Scientist: How can a small helical protein grip a surface where greasy side chains sit among charged ones, spread over helices and a proline-containing loop? That is the problem on this response regulator receiver protein from Rhizorhabdus wittichii.

The target sequence is: MTADLTPSARILIVEDNVAVARSLEILLTYLGHRCAATASAEEAERLDHQLFDLALVDILLPGASGLALADRIAARRPGIGIILMTGSPAHLHHPVAGFRRVLLKPFRPRELEEAIAHALRQRRRVEERRLAPLR

The starting minibinder is: MSKKRKKELLKAIEYYLNANKTFPKSDREFNSKILEKLMENAGLKEKDRKKYMKRFDEIHDKNQ

Predicted complex (target, then binder):
Amino acid sequence: MTADLTPSARILIVEDNVAVARSLEILLTYLGHRCAATASAEEAERLDHQLFDLALVDILLPGASGLALADRIAARRPGIGIILMTGSPAHLHHPVAGFRRVLLKPFRPRELEEAIAHALRQRRRVEERRLAPLR
Amino acid sequence: MSKKRKKELLKAIEYYLNANKTFPKSDREFNSKILEKLMENAGLKEKDRKKYMKRFDEIHDKNQ
């Protein structure tokens, strides 16, 4: 059965607002994922990024740029999925870090579910192409 | 559960209820399941869970 079990994603949350972070933890766990929440860029940087498949990063963090943090995470863990979060509509469609998805808080649970599922499908497609040498 | 953790989960419930004021009604069933999970993780008793669910229903009944 090729779709018998979809492995849970390991998700890093970088979000300083505790109400938002706890809501995300519960939502992501309900969706079958495992997550670790950090409240600052410094705390996030101390983690081993090889432990994660995706990072949800607030663009605006106290005393730090979430965009710069996302770039550093991606450099240390090439291929990690990064989804940016913001409370400001001015950040939507902002090309600040290439083609990364930006979600406006409070985002719909279905919107987050869809964004994560898309990122996981792209990781699967890359792995399948690597393992299926046609021609 | 620590007092700090419970306060944080109660804040998450309030945040989530307020967020639902902007969500489409087509998401209502799915979103109610998330609220139920938030309440379970906060360790709420049946009386308080019914109160929050009533607020959730009122939000979605008023939204057109």
């Amino acid at each position: 059965m090729t779709a018998d079990l979809t492995p849970s994603a390991r998700i890093l949350i970088v979000e300083d607002n505790v109400a938002v972070a706890r809501s995300l933890e519960i939502l992501l766990t309900y969706l079958g994922h495992r997550c670790a929440a950090t409240a600052s860029a410094e705390e996030a940087e101390r983690l081993d990024h090889q432990l994660f498949d995706l990072a949800l990063v607030d663009i605006l963090l106290p005393g730090a740029s979430g965009l710069a943090l996302a770039d550093r995470i991606a450099a240390r863990r090439p291929g990690i999925g990064i989804i940016l979060m913001t409370g400001s509509p001015a950040h939507l469609h902002h090309p600040v870090a290439g083609f990364r998805r930006v979600l406006l808080k409070p985002f719909r649970p279905r919107e987050l579910e869809e964004a994560i599922a898309h990122a996981l499908r792209q990781r699967r497609r890359v792995e399948e192409r690597r393992l299926a040498p046609l021609r | 559960m620590s007092k700090k953790r419970k306060k944080e989960l109660l804040k998450a419930i309030e945040y989530y209820l307020n967020a639902n004021k902007t969500f489409p009604k087509s998401d209502r069933e799915f979103n109610s399941k998330i609220l139920e999970k938030l309440m379970e993780n906060a360790g709420l008793k049946e009386k308080d869970r019914k109160k929050y669910m009533k607020r959730f229903d009122e939000i979605h009944d008023k939204n057109q």

Colleague: It has to cover the nonpolar groups while leaving the charges with partners or water. All the structures and binding changes we discuss are model predictions, not experimental observations.

The binder's first helix lies against the target helix running from Val18 to Tyr30, with binder Arg5 and Glu8 forming salt bridges to target Glu25 and Arg22. The binder's following loop meets the target's Pro106 to Pro109, and its second helix reaches target Ile26, Leu27, Tyr30 and Arg110. We compare each variant with the parent sequence, meaning the best design so far.

Scientist: What happens with leucine in place of Tyr16 and tyrosine in place of Phe23 in the binder?

Colleague: The pair is predicted to impair binding severely. In the parent, Tyr16 on the first helix rests against target Pro109, and Phe23 in the loop lies along target Pro106, Phe107, Arg108 and Pro109. The variant has no reliable placement on the target. Leucine gives up a flat ring that suits proline, while tyrosine adds a hydroxyl that may be costly to bury. Either could be responsible.

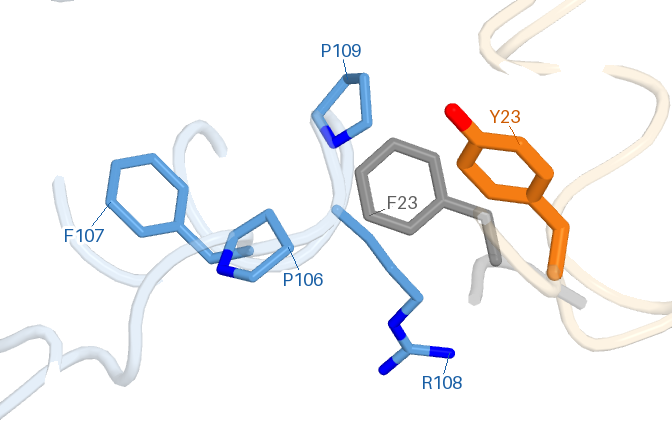
Tyrosine in place of binder Phe23 beside target Pro106, Phe107, Arg108 and Pro109, with the old side chain gray, the new one orange and the target's residues blue. Each close-up shows one of several predicted models, with close polar atoms joined by dashes; the description keeps to bonds found in a majority of the models.

Scientist: And isoleucine in place of Leu9, with alanine in place of Asn31?

Colleague: Computed binding goes down sharply. Binder Leu9 normally meets target Ile26 from the first helix, and Asn31 meets target Pro109 from the second. With both changed, the docking becomes uncertain. Isoleucine branches closer to the backbone and alanine has less reach, so either contact might suffer, but their effects cannot be separated.

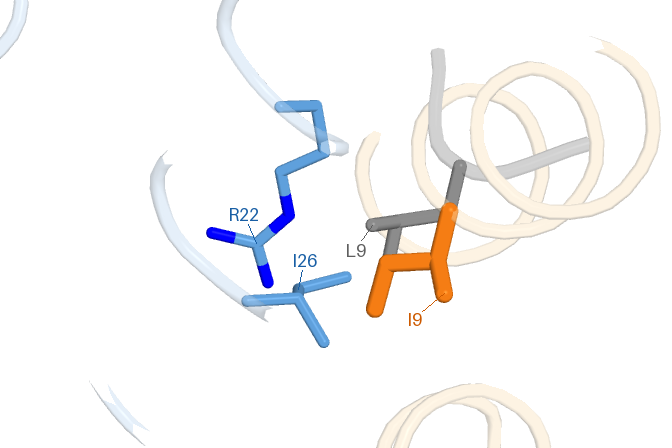
Isoleucine in place of binder Leu9, with target Arg22 and Ile26.

Scientist: What about tyrosine in place of Asn31, on its own?

Colleague: That is predicted to be very harmful. The binder's compact asparagine fits against target Pro109, whereas the tyrosine variant yields no dependable bound structure. Aromatic rings often stack well on proline, but I infer that this spot lacks room for one.

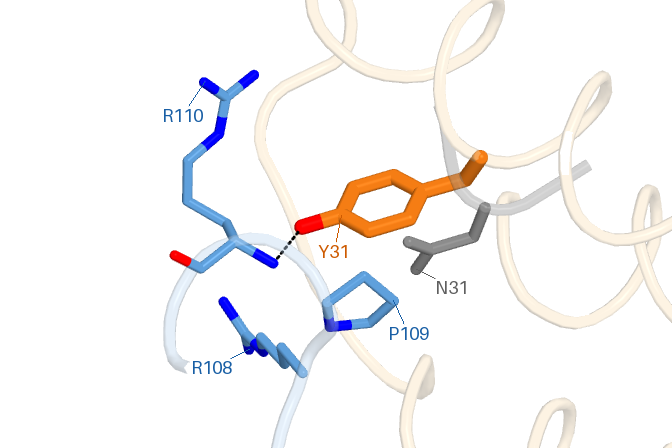
Tyrosine in place of binder Asn31, with target Arg108, Pro109 and Arg110.

Scientist: How does the binder fare with phenylalanine in place of Ala19 and tryptophan in place of Asn41?

Colleague: Together they are predicted to destabilize the complex greatly. The binder's Ala19, on the first helix, touches target Pro106, and its Asn41, on the second, touches target Ile26. No trustworthy arrangement emerges with the two rings. Both add considerable bulk where the proteins already meet, so crowding is plausible at either site.

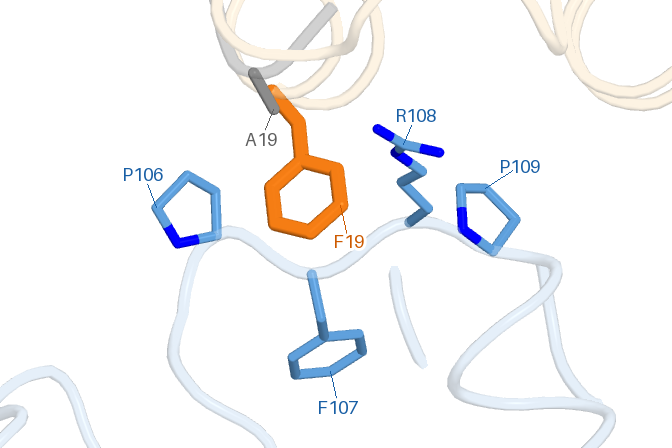
Phenylalanine in place of binder Ala19, with target Pro106, Phe107, Arg108 and Pro109.

Scientist: Take valine in place of Tyr15 and glutamate in place of Lys33.

Colleague: Computed binding falls a long way. Binder Tyr15 spreads from the first helix over target Ala19, Val20 and Ser23, while Lys33 on the second helix leans on target Tyr30. The variant's position is unresolved. Valine probably covers less of that patch, and glutamate reverses a charge and shortens the chain lying against the target's ring. The loss could come from one or both.

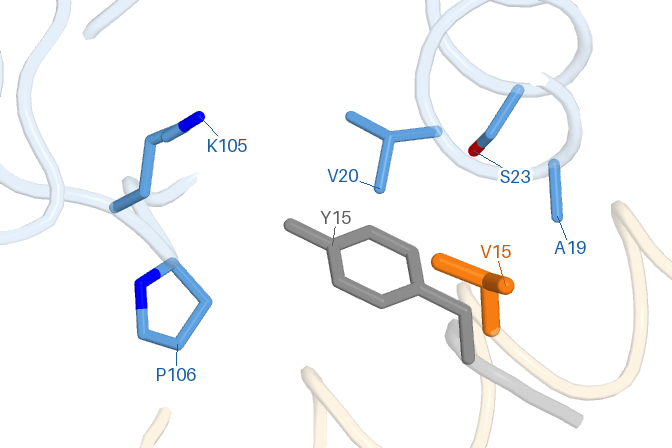
Valine in place of binder Tyr15, with target Ala19, Val20, Ser23, Lys105 and Pro106.

Scientist: What follows from arginine in place of Lys11 and glycine in place of Ala12?

Colleague: These are predicted to impair binding heavily. Both sit on the binder's first helix, where Lys11 contacts target Ala19, and Ala12 nestles against target Ala19, Arg22 and Ser23. Afterward there is no credible docking to inspect. Glycine removes a methyl group and tends to loosen helices, which makes it a suspect, though the bulkier tip of arginine cannot be cleared.

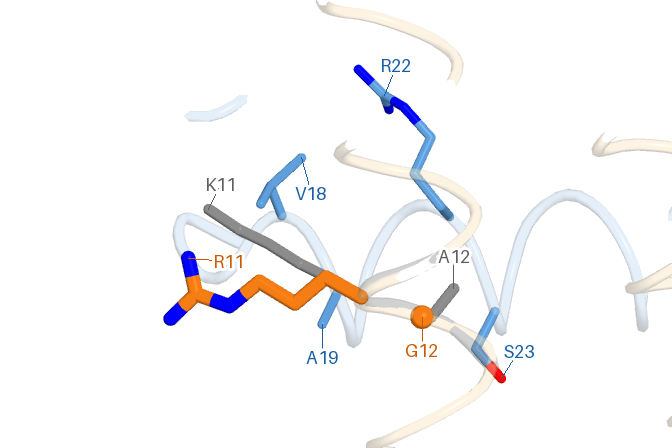
Glycine in place of binder Ala12 and arginine in place of Lys11, laid onto the parent's pose with target Val18, Ala19, Arg22 and Ser23.

Scientist: And isoleucine in place of Tyr15, together with arginine in place of Lys37?

Colleague: That combination is predicted to be very harmful. It removes the binder ring covering target Ala19, Val20 and Ser23, and alters a second-helix lysine that only grazes target Ile26. The model cannot place this variant with confidence. Like the valine result, this fits a need for a broad side chain at binder position 15, but each came with another substitution.

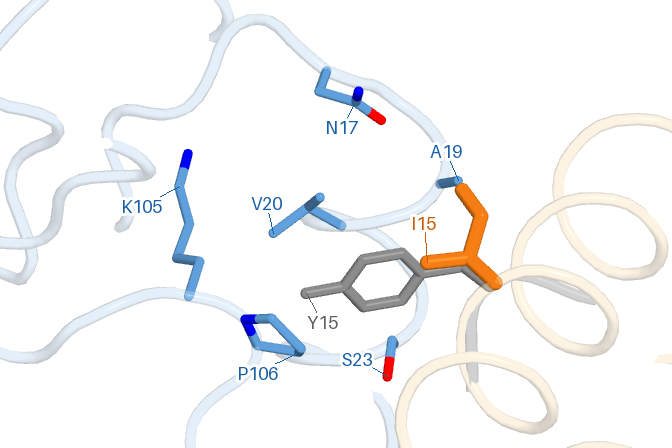
Isoleucine in place of binder Tyr15, laid onto the parent's pose with target Asn17, Ala19, Val20, Ser23, Lys105 and Pro106.

Scientist: Suppose we have isoleucine in place of Asp27, along with tyrosine in place of Asn31.

Colleague: They are predicted to destabilize the complex badly. On the binder's second helix, Asp27 forms a salt bridge with target Arg108 and touches Arg110, while Asn31 meets target Pro109. The variant finds no convincing fit. Isoleucine cannot pair with a positive charge, but the tyrosine causes a large predicted loss alone, so the value of that salt bridge remains open.

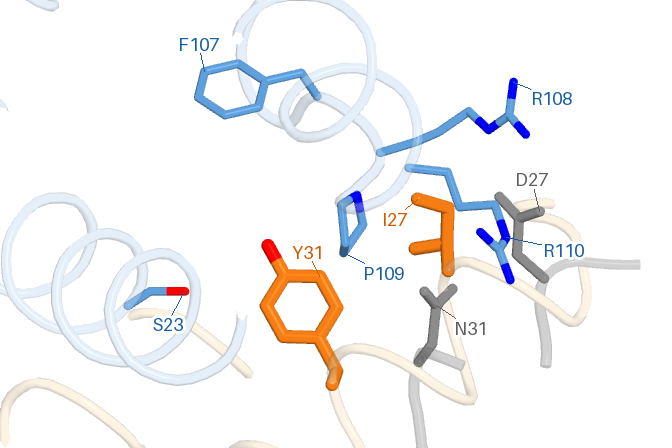
Isoleucine in place of binder Asp27 and tyrosine in place of Asn31, laid onto the parent's pose with target Ser23, Phe107, Arg108, Pro109 and Arg110.

Scientist: What does aspartate in place of Asn41 do?

Colleague: Computed binding goes down steeply. The binder's asparagine sits against target Ile26, and with aspartate the bound arrangement is no longer well defined. The two are nearly the same size, which points to charge. A carboxylate may be poorly accommodated beside that nonpolar side chain.

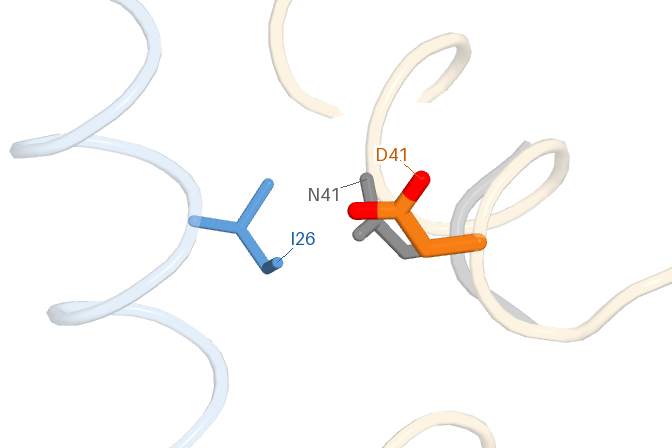
Aspartate in place of binder Asn41, laid onto the parent's pose with target Ile26.

Scientist: And glutamate in place of Gly43?

Colleague: It is predicted to improve binding greatly, and this variant becomes the parent sequence. Position 43 lies in the binder loop after the second helix, and neither residue keeps any steady contact with the target. Elsewhere, binder Tyr15 loses its contact with target Ser23. The contacts don't explain the gain. Glutamate might restrict the loop or interact with the binder's many lysines, but that is conjecture.

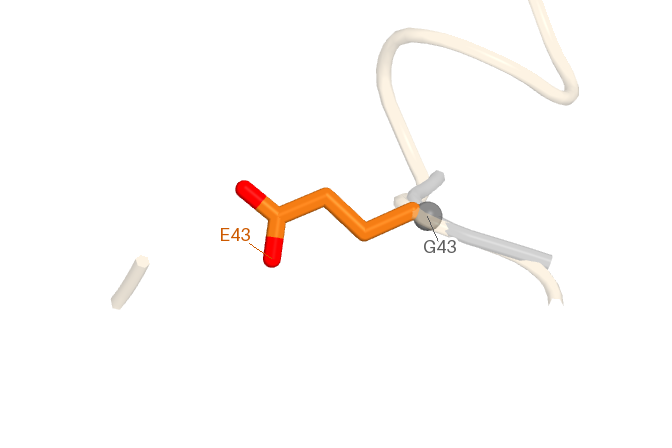
Glutamate in place of binder Gly43, with no target residue near enough to be drawn.

Scientist: With Glu43 carried forward, what about leucine in place of Lys37?

Colleague: This is predicted to be very harmful. In this parent, binder Lys37 lies against target Tyr30, and leucine does too. Binder Phe30 gains a contact with target Leu27, while binder Phe23 loses the one with target Pro106. Perhaps a shift in seating weakens the hold on the target's loop. Extra hydrophobicity here evidently carries no guarantee.

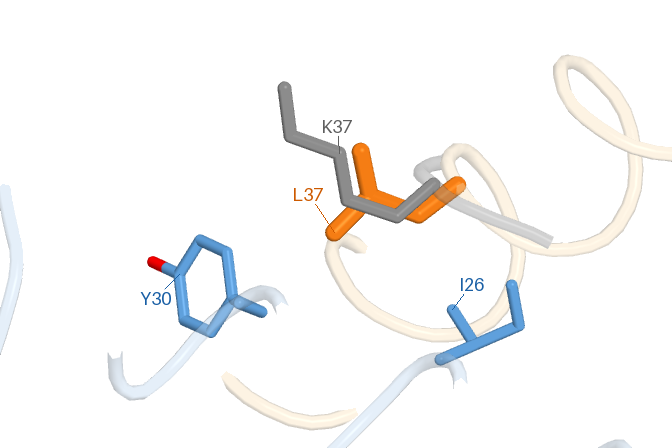
Leucine in place of binder Lys37, with target Ile26 and Tyr30.

Scientist: How about valine in place of Leu38?

Colleague: Computed binding drops substantially. Either residue reaches target Ile26 from the binder's second helix, while neighbouring Lys37 moves from target Tyr30 to Ile26. Valine is shorter and less suited to a helix, so it may keep the contact while filling the space less well.

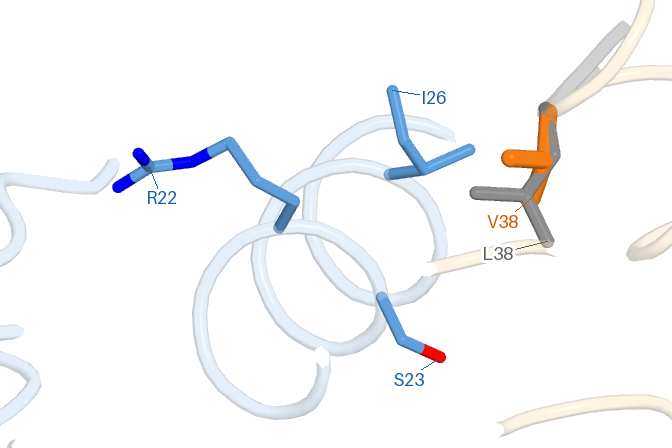
Valine in place of binder Leu38, with target Arg22, Ser23 and Ile26.

Scientist: And isoleucine in place of Phe23?

Colleague: That is predicted to destabilize the complex severely. The binder's phenylalanine lies along the target from Pro106 through Pro109, and with isoleucine no bound position is reliable. This substitution comes alone and keeps the position nonpolar, so I infer that shape matters. A flat ring probably fits those prolines in a way that a branched chain cannot.

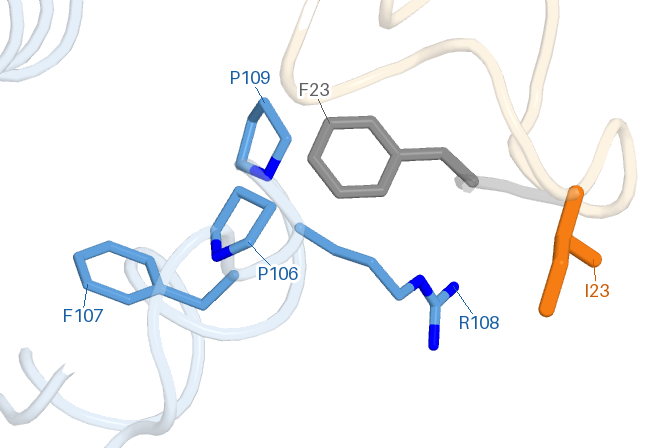
Isoleucine in place of binder Phe23, laid onto the parent's pose with target Pro106, Phe107, Arg108 and Pro109.

Scientist: What comes of serine in place of Asn41 and methionine in place of His60?

Colleague: The pair is predicted to be helpful, and both pass into the new parent sequence. Where binder Asn41 pressed against target Ile26, serine only brushes it. Position 60, on the binder's third helix, has no lasting target contact before or after. A small, neutral residue might ease the fit near Ile26, or methionine might help the binder's own fold. Neither can take the credit alone.

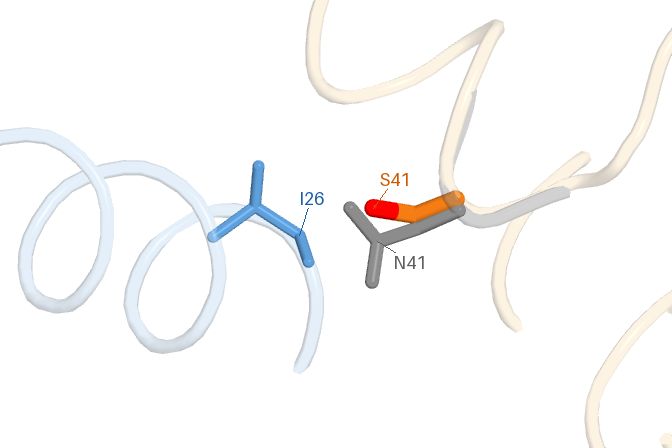
Serine in place of binder Asn41, with target Ile26.

Scientist: From that parent, what about tyrosine in place of Phe30 and valine in place of Lys37?

Colleague: They are predicted to be harmless, with no clear gain, so the parent stays. Binder Phe30 contacts target Tyr30, Pro109 and Arg110. Its replacement keeps Pro109 and Arg110, leaves target Tyr30, and reaches target Glu113 with a hydrogen bond. Binder Lys37 sits against target Ile26 in this parent, and valine touches both Ile26 and target Tyr30, while binder Lys33 loses its contact with that ring. The gains and losses may simply cancel.

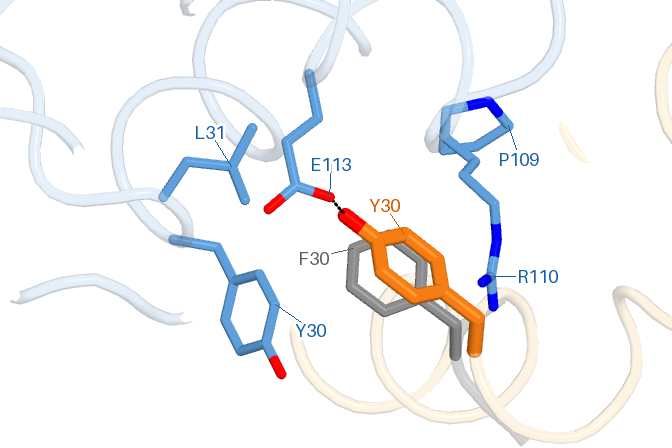
Tyrosine in place of binder Phe30, with target Tyr30, Leu31, Pro109, Arg110 and Glu113.

Scientist: And leucine in place of Ser41?

Colleague: It is predicted to impair binding strongly. Leucine makes fuller contact with target Ile26 than serine does. However, on the binder's first helix, Arg5 loses its salt bridge to target Glu25, and Glu8 no longer packs against target Arg22. Bulk at position 41 may lever that helix out of place, which would also fit the variant containing tryptophan there.

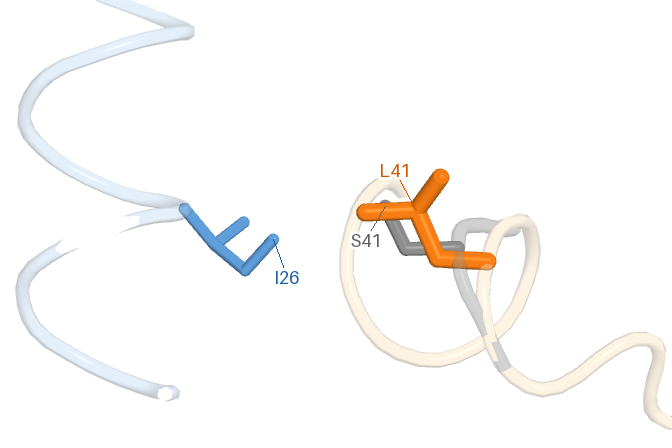
Leucine in place of binder Ser41, with target Ile26.

Scientist: What about valine in place of Ile34?

Colleague: Computed binding is essentially unchanged, and the parent is kept. Both residues contact target Leu27 and Tyr30 from the binder's second helix. Binder Phe30 picks up target Glu113, while binder Ala12 loses target Ala19. Valine retains isoleucine's branching near the backbone, which may be enough for this patch.

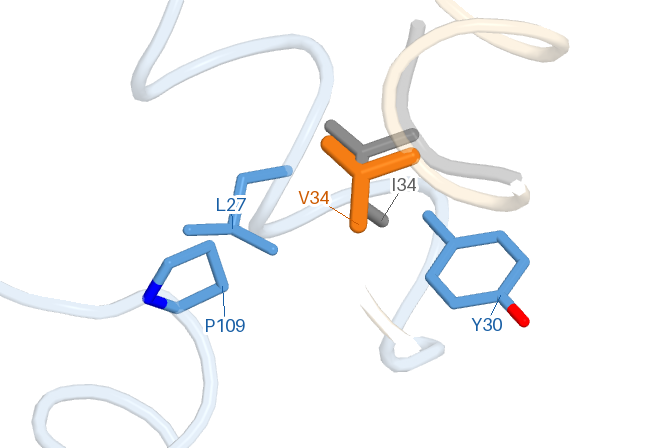
Valine in place of binder Ile34, with target Leu27, Tyr30 and Pro109.

Scientist: Which design comes out best overall?

Colleague: The one with glutamate in place of Gly43, serine in place of Asn41 and methionine in place of His60. Its interface is modelled with confidence, and its predicted binding is far better than at the start.

Its sequence is: MSKKRKKELLKAIEYYLNANKTFPKSDREFNSKILEKLMESAELKEKDRKKYMKRFDEIMDKNQ

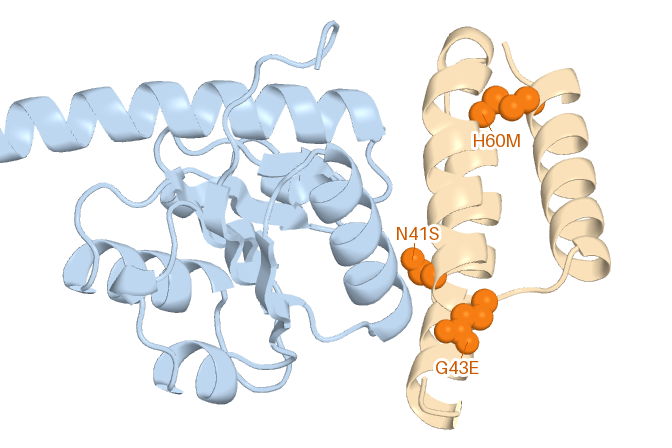
The whole final complex, with the target pale blue, the binder pale orange and the side chains that differ from the start as orange spheres.

Scientist: So what does this target want from a binder?

Colleague: The predictions favor an aromatic ring at binder position 23, along target Pro106 to Pro109, and a compact residue such as asparagine at 31 beside that stretch. Around target Ile26, they favor the reach of leucine at binder position 38 and a small, uncharged residue at 41. Binder position 34 accepts isoleucine or valine against target Leu27 and Tyr30, and position 30 appears to accept phenylalanine or tyrosine, the latter seen only alongside Val37.

The binder's Leu9, Ala12, Tyr15 and Ala19 also carry the modelled interface, though they change only in paired substitutions. Salt bridges from binder Arg5, Glu8 and Asp27 to target Glu25, Arg22 and Arg108 complete it. Away from the target, the predictions favor glutamate at binder position 43.

In the binder, they argue against isoleucine at 23, tyrosine at 31, leucine at 37, valine at 38, and bulk or negative charge at 41. An added hydrophobic contact is worth little if it unsettles the rest of the interface.